# Shaping a nanobody against an antibiotic biosynthesis monooxygenase

The target was an antibiotic biosynthesis monooxygenase from Planctomycetota, possibly one domain of a larger protein. The site combined a helical surface with a neighboring strand. Nothing was tested at the bench, so all structures and binding effects here are model predictions.

Target sequence: MKKKEAKNVITGFTHYTTKPGTGETFLFHCQAFMKQTRTESGCIHFELFQSHTCSTCFIIYHKWESAKVWEEHLNMKYTAEFINAINHIVDKVELIEASETPDTFV

Starting nanobody: QVQLVESVGGLVQPGDSLRLSCAASGPLFALLYFAWFRQVPGKEREFVSHISVIGTTHYADSVEGRFTISRDSAKRTVYLQMNTLAPEDTAAYYCAAVPYAGNGIRRPETYDSWGQGTLVTVSS

Computed backbone of the complex, before any changes:
């Protein structure tokens, strides 16, 4: 296995806003999707959060060894199945790519 | 499913530029793959360009260096900037979308949503 440089790591936050009353359905679809995603060898993190102050607001925090691995995940059939399953219950999706800021204070 | 509407094409001269836009409806724009295809009457649809969810682009050899695909999530719009147009570029241009492209980004069968098409004519 080749070592990867730390700079190749890609972090993303996908924000979902769902329709009222659909949160349980959204979580149901997320459960299977997360199980499958976490088996991918290049998946470092894949975590779902629900806002405490907005019951229709969810975030998936996801971290990948590289952009290539992330793209491979996006191309999985079960990823498409997830997207199709949530299409009618989601009002908005926003994808934010990010990097960890350096820890400059010790 | 997403509804796709292409901008009006046009009649242009060789060497001209033209930008096509494709407006997409629906909440899942940020999670879709988009492509442009073109078709000359009597021929099969030909791959032109593709853009992934994360912005990775691919081009047919015949247009690489002349055409640029881009996406704007705020406007829910995909663009095809066409530079240095030649008579061989005359075709109906189609915008296409799918949540899963796999290894078939260049195949029309991969895409499940299509625009109605817009005609671009480059005079000879």
């Amino acid at each position: 296995m080749k070592k990867k440089e730390a700079k190749n790591v890609i972090t993303g936050f996908t924000h979902y806003t769902t329709k009222p009353g659909t949160g349980e359905t959204f979580l149901f679809h997320c459960q299977a999707f997360m199980k499958q995603t976490r088996t991918e060898s290049g998946c470092i993190h894949f975590e779902l959060f629900q806002s405490h102050t907005c019951s229709t607001c969810f975030i998936i925090y996801h971290k990948w060894e590289s952009a290539k691995v992330w793209e491979e995940h996006l191309n999985m059939k079960y990823t498409a199945e997830f997207i199709n399953a949530i299409n009618h219950i989601v009002d908005k999706v926003e994808l934010i790519e990010a990097s960890e800021t350096p820890d400059t204070f010790v | 499913q997403v509804q796709l509407v292409e901008s009006v094409g046009g009649l242009v001269q060789p060497g001209d530029s033209l930008r096509l836009s494709c407006a997409a409806s629906g909440p899942l724009f940020a999670l879709l793959y988009f492509a442009w295809f073109r078709q000359v009457p009597g021929k099969e649809r030909e791959f032109v360009s593709h853009i992934s969810v994360i912005g990775t682009t691919h081009y047919a050899d015949s247009v690489e260096g002349r055409f640029t695909i881009s996406r704007d999530s705020a406007k829910r719009t995909v663009y095809l900037q066409m530079n240095t147009l030649a008579p061989e570029d005359t075709a109906a241009y189609y915008c296409a979308a799918v949540p899963y492209a796999g290894n078939g980004i260049r195949r029309p069968e991969t895409y499940d949503s299509w625009g109605q098409g817009t005609l671009v004519t480059v005079s000879s």

Numbering is sequential along each chain rather than an antibody scheme. Every substitution was made in the nanobody, on the best design so far, called the parent.

## CDR contacts along the helices and strand

Round 1 combined Y33->S in CDR1 with P99->R in CDR3. Y33 had hydrogen-bonded to target N75, and P99 had rested on target I83. The pair ranked level with the parent. S33 had no stable contact, while R99 kept I83 and bonded to target N84, so a loss and a gain may have cancelled.

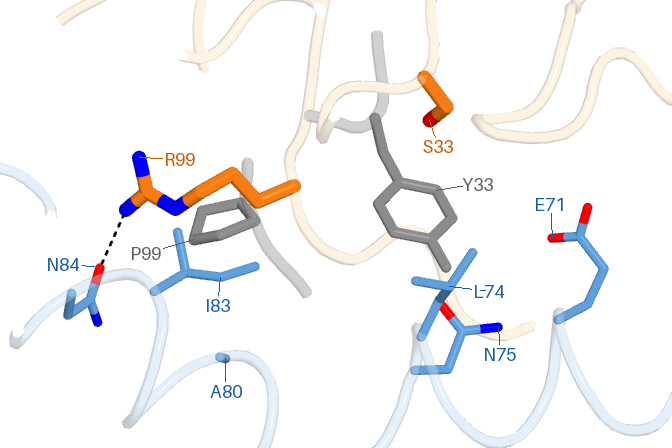
P99->R and Y33->S near target N75, I83 and N84, with old side chains gray, new ones orange and target residues blue. Only one of the repeated predictions is pictured each time, with dashes for its possible hydrogen bonds; only those that persist from model to model count as bonds in the text.

Round 2 tried P99->Q and G102->Q, where the proline met target I83 and the glycine grazed target N75. Predicted binding was essentially unchanged. Both glutamines repeated those contacts, apparently adding nothing useful.

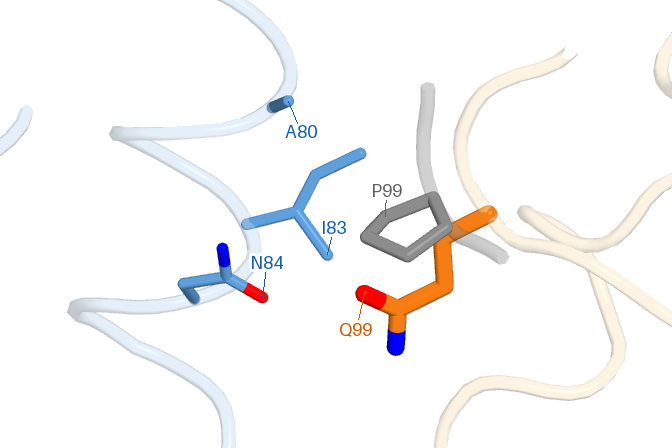
P99->Q beside target A80, I83 and N84.

Round 3 made P27->M in CDR1 and T56->W in CDR2. P27 had lain against target V90 and D91, and T56 had hydrogen-bonded to target E71. This was computed to be strongly unfavorable. No reliable pose emerged, so either lost proline rigidity or tryptophan's bulk could have been responsible.

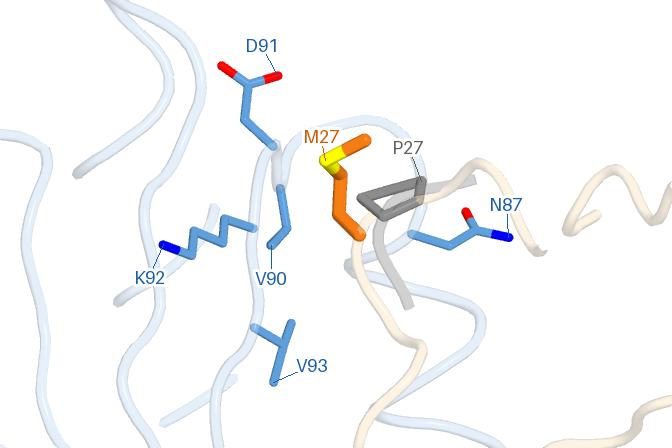
P27->M near target V90, D91 and V93.

In round 4, S52->A removed a CDR2 hydroxyl that bonded to target E71. The ranking hardly moved. A52 only brushed the glutamate, suggesting that this hydrogen bond was dispensable.

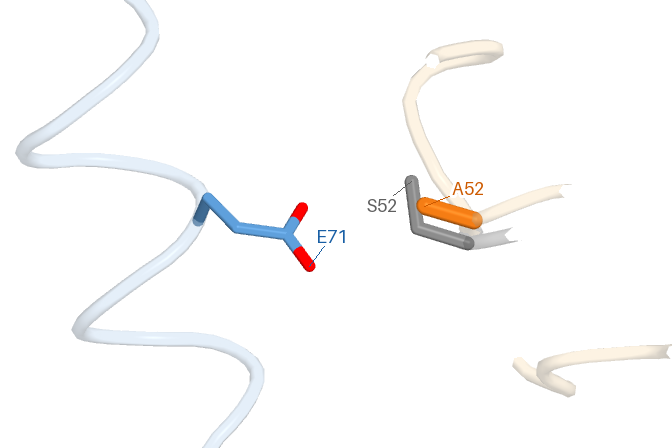
S52->A beside target E71.

## CDR3 and the target's N75 region

Round 5 tested Y100->R. The tyrosine had bonded to the backbone of target N75 and packed against N75, M76 and A80. The substitution was predicted to boost binding, and this design became the parent. R100 kept the backbone bond and exchanged M76 for K77. Elsewhere, binder A101 gained a backbone bond to N75, while Y33 gained a bond to target E71 and T56 lost one. The flexible arginine may have let the loop settle better, as charge attraction would not explain its lying beside a lysine.

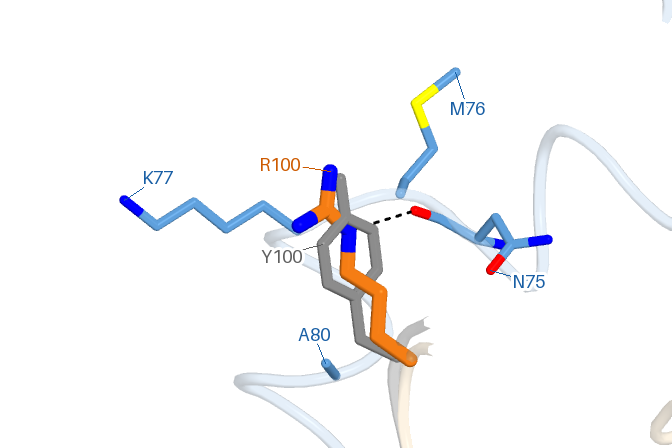
Y100->R among target N75, M76, K77 and A80.

Round 6 introduced G102->T at a glycine whose backbone now bonded to target N75. It ranked lower. T102 scarcely reached N75, and binder P99 lost contact with target A80. A branched side chain probably disturbed a backbone shape suited to glycine.

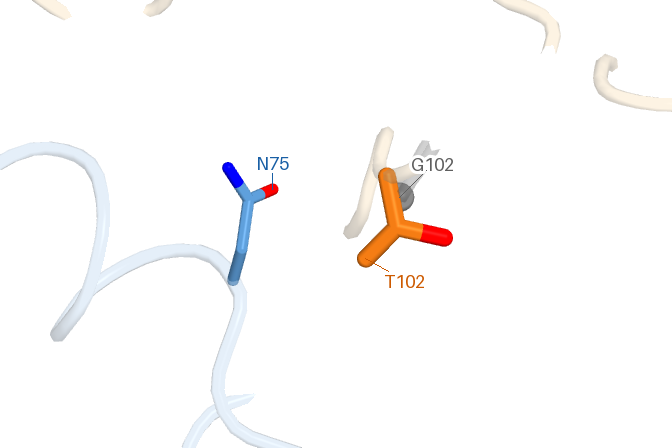
G102->T next to target N75.

Round 7 replaced the same N75-bonded glycine through G102->D, which was predicted to diminish binding. That bond vanished again, along with the one from binder Y33 to target E71. Glycine seemed to matter once the bond had formed, which would explain why glutamine was tolerated in round 2.

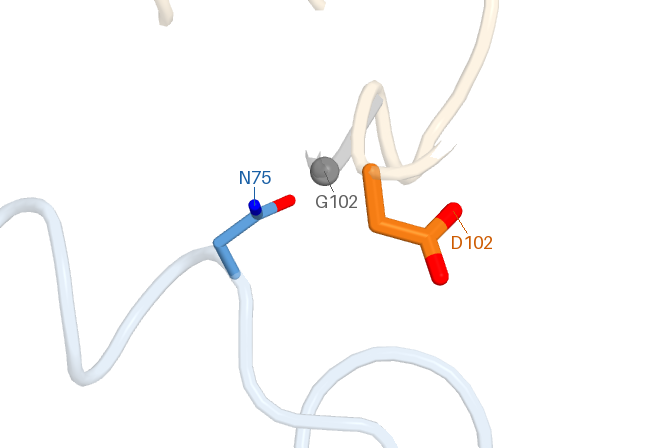
G102->D next to target N75.

## CDR1 and CDR3 across the strand and helices

Round 8 paired A30->F, at a CDR1 residue touching target V93, with G102->H at the N75-bonded glycine. The design ranked far lower and could not be placed with confidence. Replacing the glycine had already proved costly, so phenylalanine's share of the damage remained unknown.

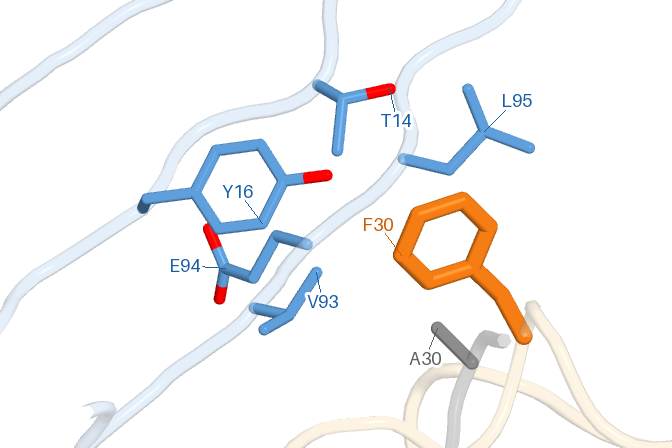
A30->F near target Y16, V93, E94 and L95.

Round 9 combined L28->F with S52->A. L28 had contacted target I83, N87 and V90, while S52 had bonded to E71. Predicted binding diminished sharply, leaving no trustworthy pose. Since S52->A alone had been neutral on an earlier parent, the likelier cause was an aromatic ring too large for position 28.

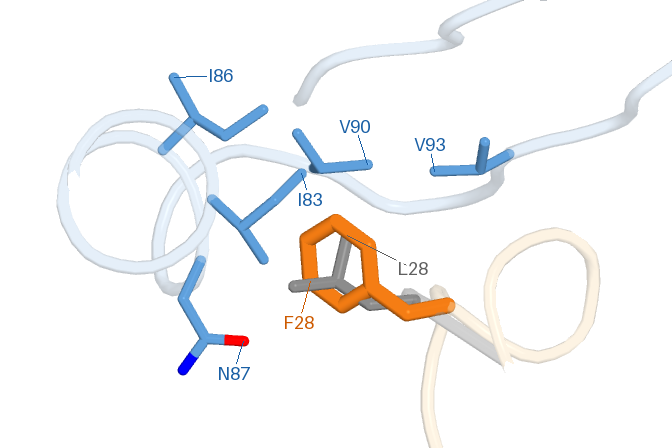
L28->F near target I83, N87 and V90.

Round 10 made L28->I at that same leucine and R100->K at the arginine bonded to the target's N75 backbone. The result was computed to be neutral. I28 kept target I83 and N87 but lost V90, and K100 lost the hydrogen bond but added M76. Similar size and chemistry probably made the pair tolerable.

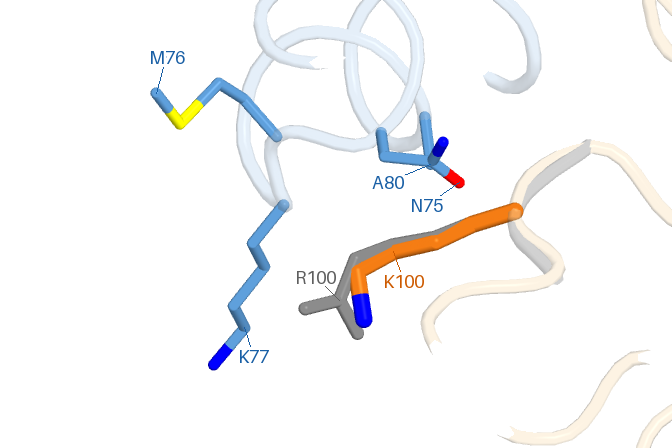
R100->K among target N75, M76, K77 and A80.

Round 11 brought A30->V and P99->V. The alanine had touched only target V93, and the proline had covered A80 and I83. The pair ranked far higher and was carried forward. V30 reached V93, E94 and L95, while V99 retained the proline's partners, although binder P27 lost a backbone bond to V93. Broader nonpolar packing on the strand was a plausible reason, but neither valine was tested alone.

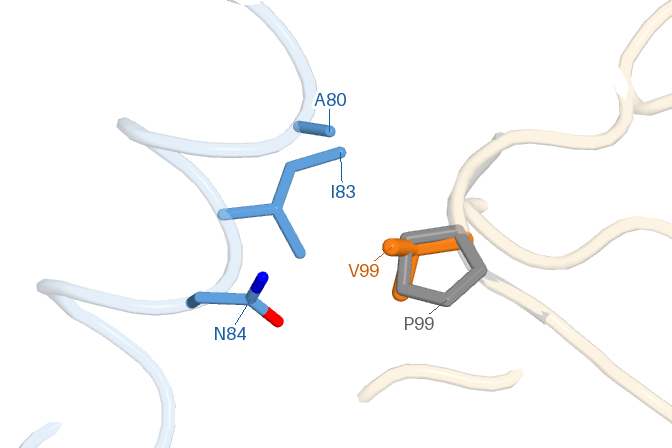
P99->V beside target A80, I83 and N84.

Round 12 tried Y33->R and V99->A, replacing a tyrosine bonded to target E71 and a valine seated on A80 and I83. The combination was computed to be unfavorable. R33 formed a salt bridge with E71, bonded to the L74 backbone and touched N75, but A99 kept only I83. The new polar contacts may not have repaid the lost packing and the cost of shedding water.

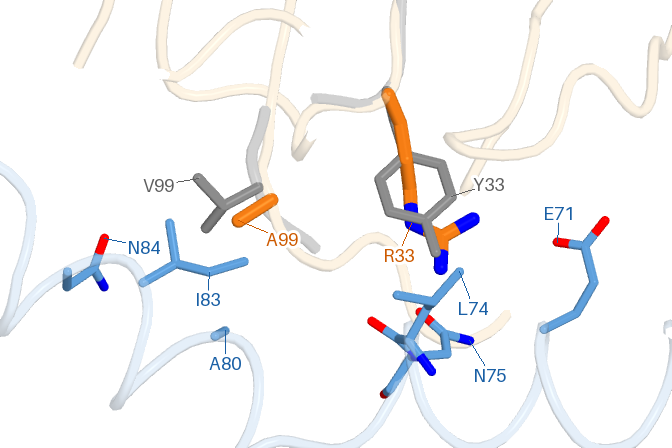
V99->A and Y33->R near target E71, L74, A80 and I83.

In round 13, P27->I changed the residue lying on target V90 and D91. It ranked lower. Isoleucine kept both partners, while binder Y33 gained a bond to target N75 and A101 lost one. The local contacts did not explain the drop, though proline may have held CDR1 in shape.

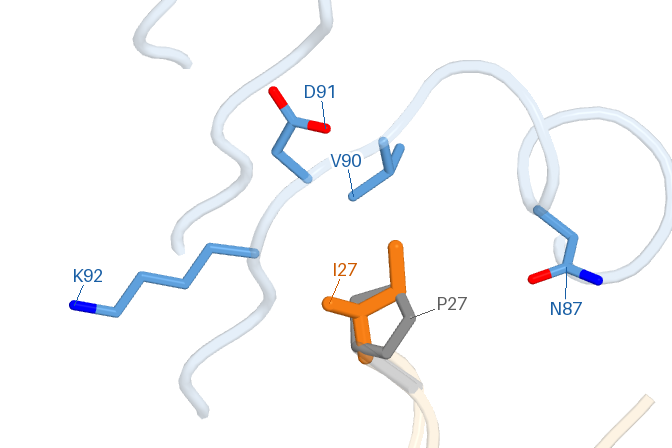
P27->I beside target N87, V90 and D91.

Round 14 paired Y33->M, removing the bond to target E71, with V99->R at the A80 and I83 patch. This was predicted to diminish binding greatly. M33 only skimmed target L74 and N75, while R99 kept I83 and bonded to N84 but lost A80. Arginine had been tolerated in round 1, so the cost may have come from giving up valine, though methionine could also have contributed.

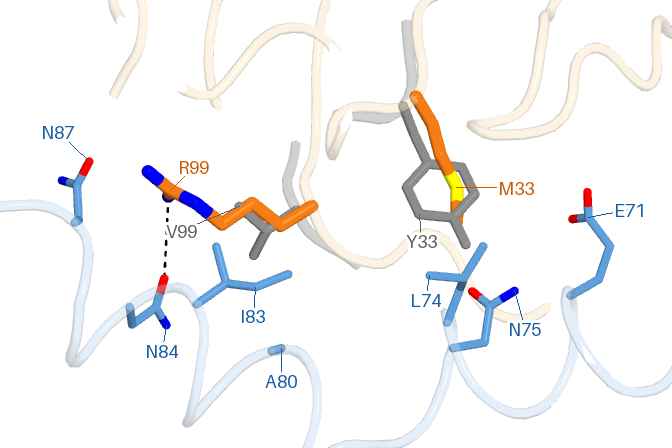
V99->R and Y33->M near target E71, N75, A80, I83 and N84.

Round 15 made the reversion R100->Y, replacing the arginine that bonded to the target's N75 backbone and touched K77 and A80. It was computed to be unfavorable. Tyrosine added M76 but lacked that bond. Binder Y33 gained a bond to the target's L74 backbone, but A101 lost its N75 bond and V99 left A80. As in round 5, arginine appeared to seat CDR3 better.

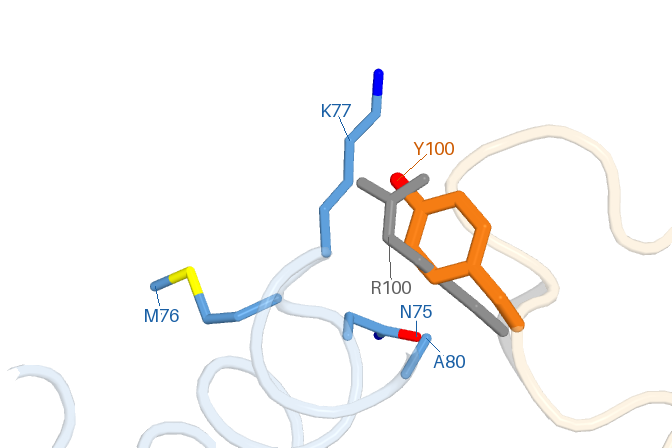
R100->Y among target N75, M76, K77 and A80.

Round 16 combined L28->I with Y33->N. Here the leucine touched target N87, and the tyrosine bonded to E71. The pair was predicted to boost binding and was kept. I28 stayed on N87, and N33 made no lasting contact. Binder P27 regained its backbone bond to target V93, while A101 lost its bond to N75. CDR1 may have settled better on the strand, but the contacts did not show which substitution helped.

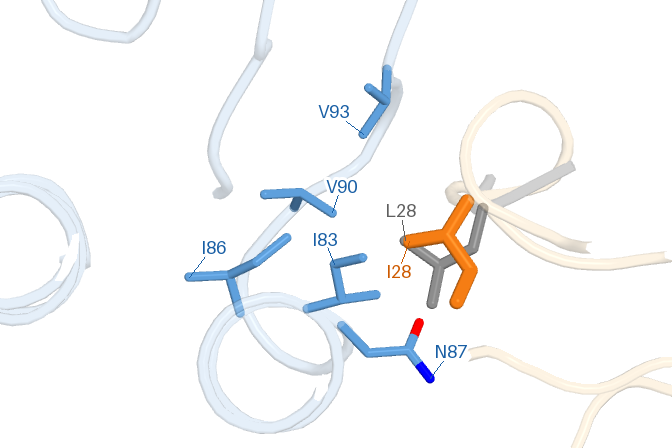
L28->I near target I83, N87 and V90.

## The interface as a whole

The best design came from round 16 and carried L28->I, A30->V, Y33->N, P99->V and Y100->R. It ranked far higher than the start, with a confidently predicted interface.

Best sequence: QVQLVESVGGLVQPGDSLRLSCAASGPIFVLLNFAWFRQVPGKEREFVSHISVIGTTHYADSVEGRFTISRDSAKRTVYLQMNTLAPEDTAAYYCAAVVRAGNGIRRPETYDSWGQGTLVTVSS

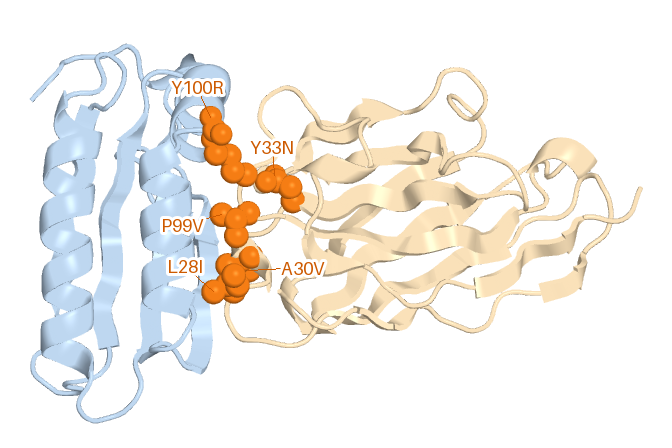
The whole complex, with the target pale blue, the binder pale orange and side chains that differ from the start as orange spheres.

Along the target's strand and adjoining helix, the predictions favored compact nonpolar CDR1 residues: P27 on V90 and D91, I28 on N87, V30 across V93 to L95, and L31 on I83 and V93. In CDR2, binder V53 and I54 covered target L74, A67 and W70, while S52 and T56 bonded to E71, although the serine's hydroxyl looked optional.

In CDR3, the predictions favored valine at 99 against target A80 and I83, arginine or possibly lysine at 100, and glycine at 102 for a backbone bond to target N75. Binder position 33 needed no direct contact. The computed results argued against replacing P27 or the bonded G102, against tyrosine at 100, and probably against an aromatic ring at 28. Designs that gained polar contacts while giving up the valine's packing at 99 also ranked lower.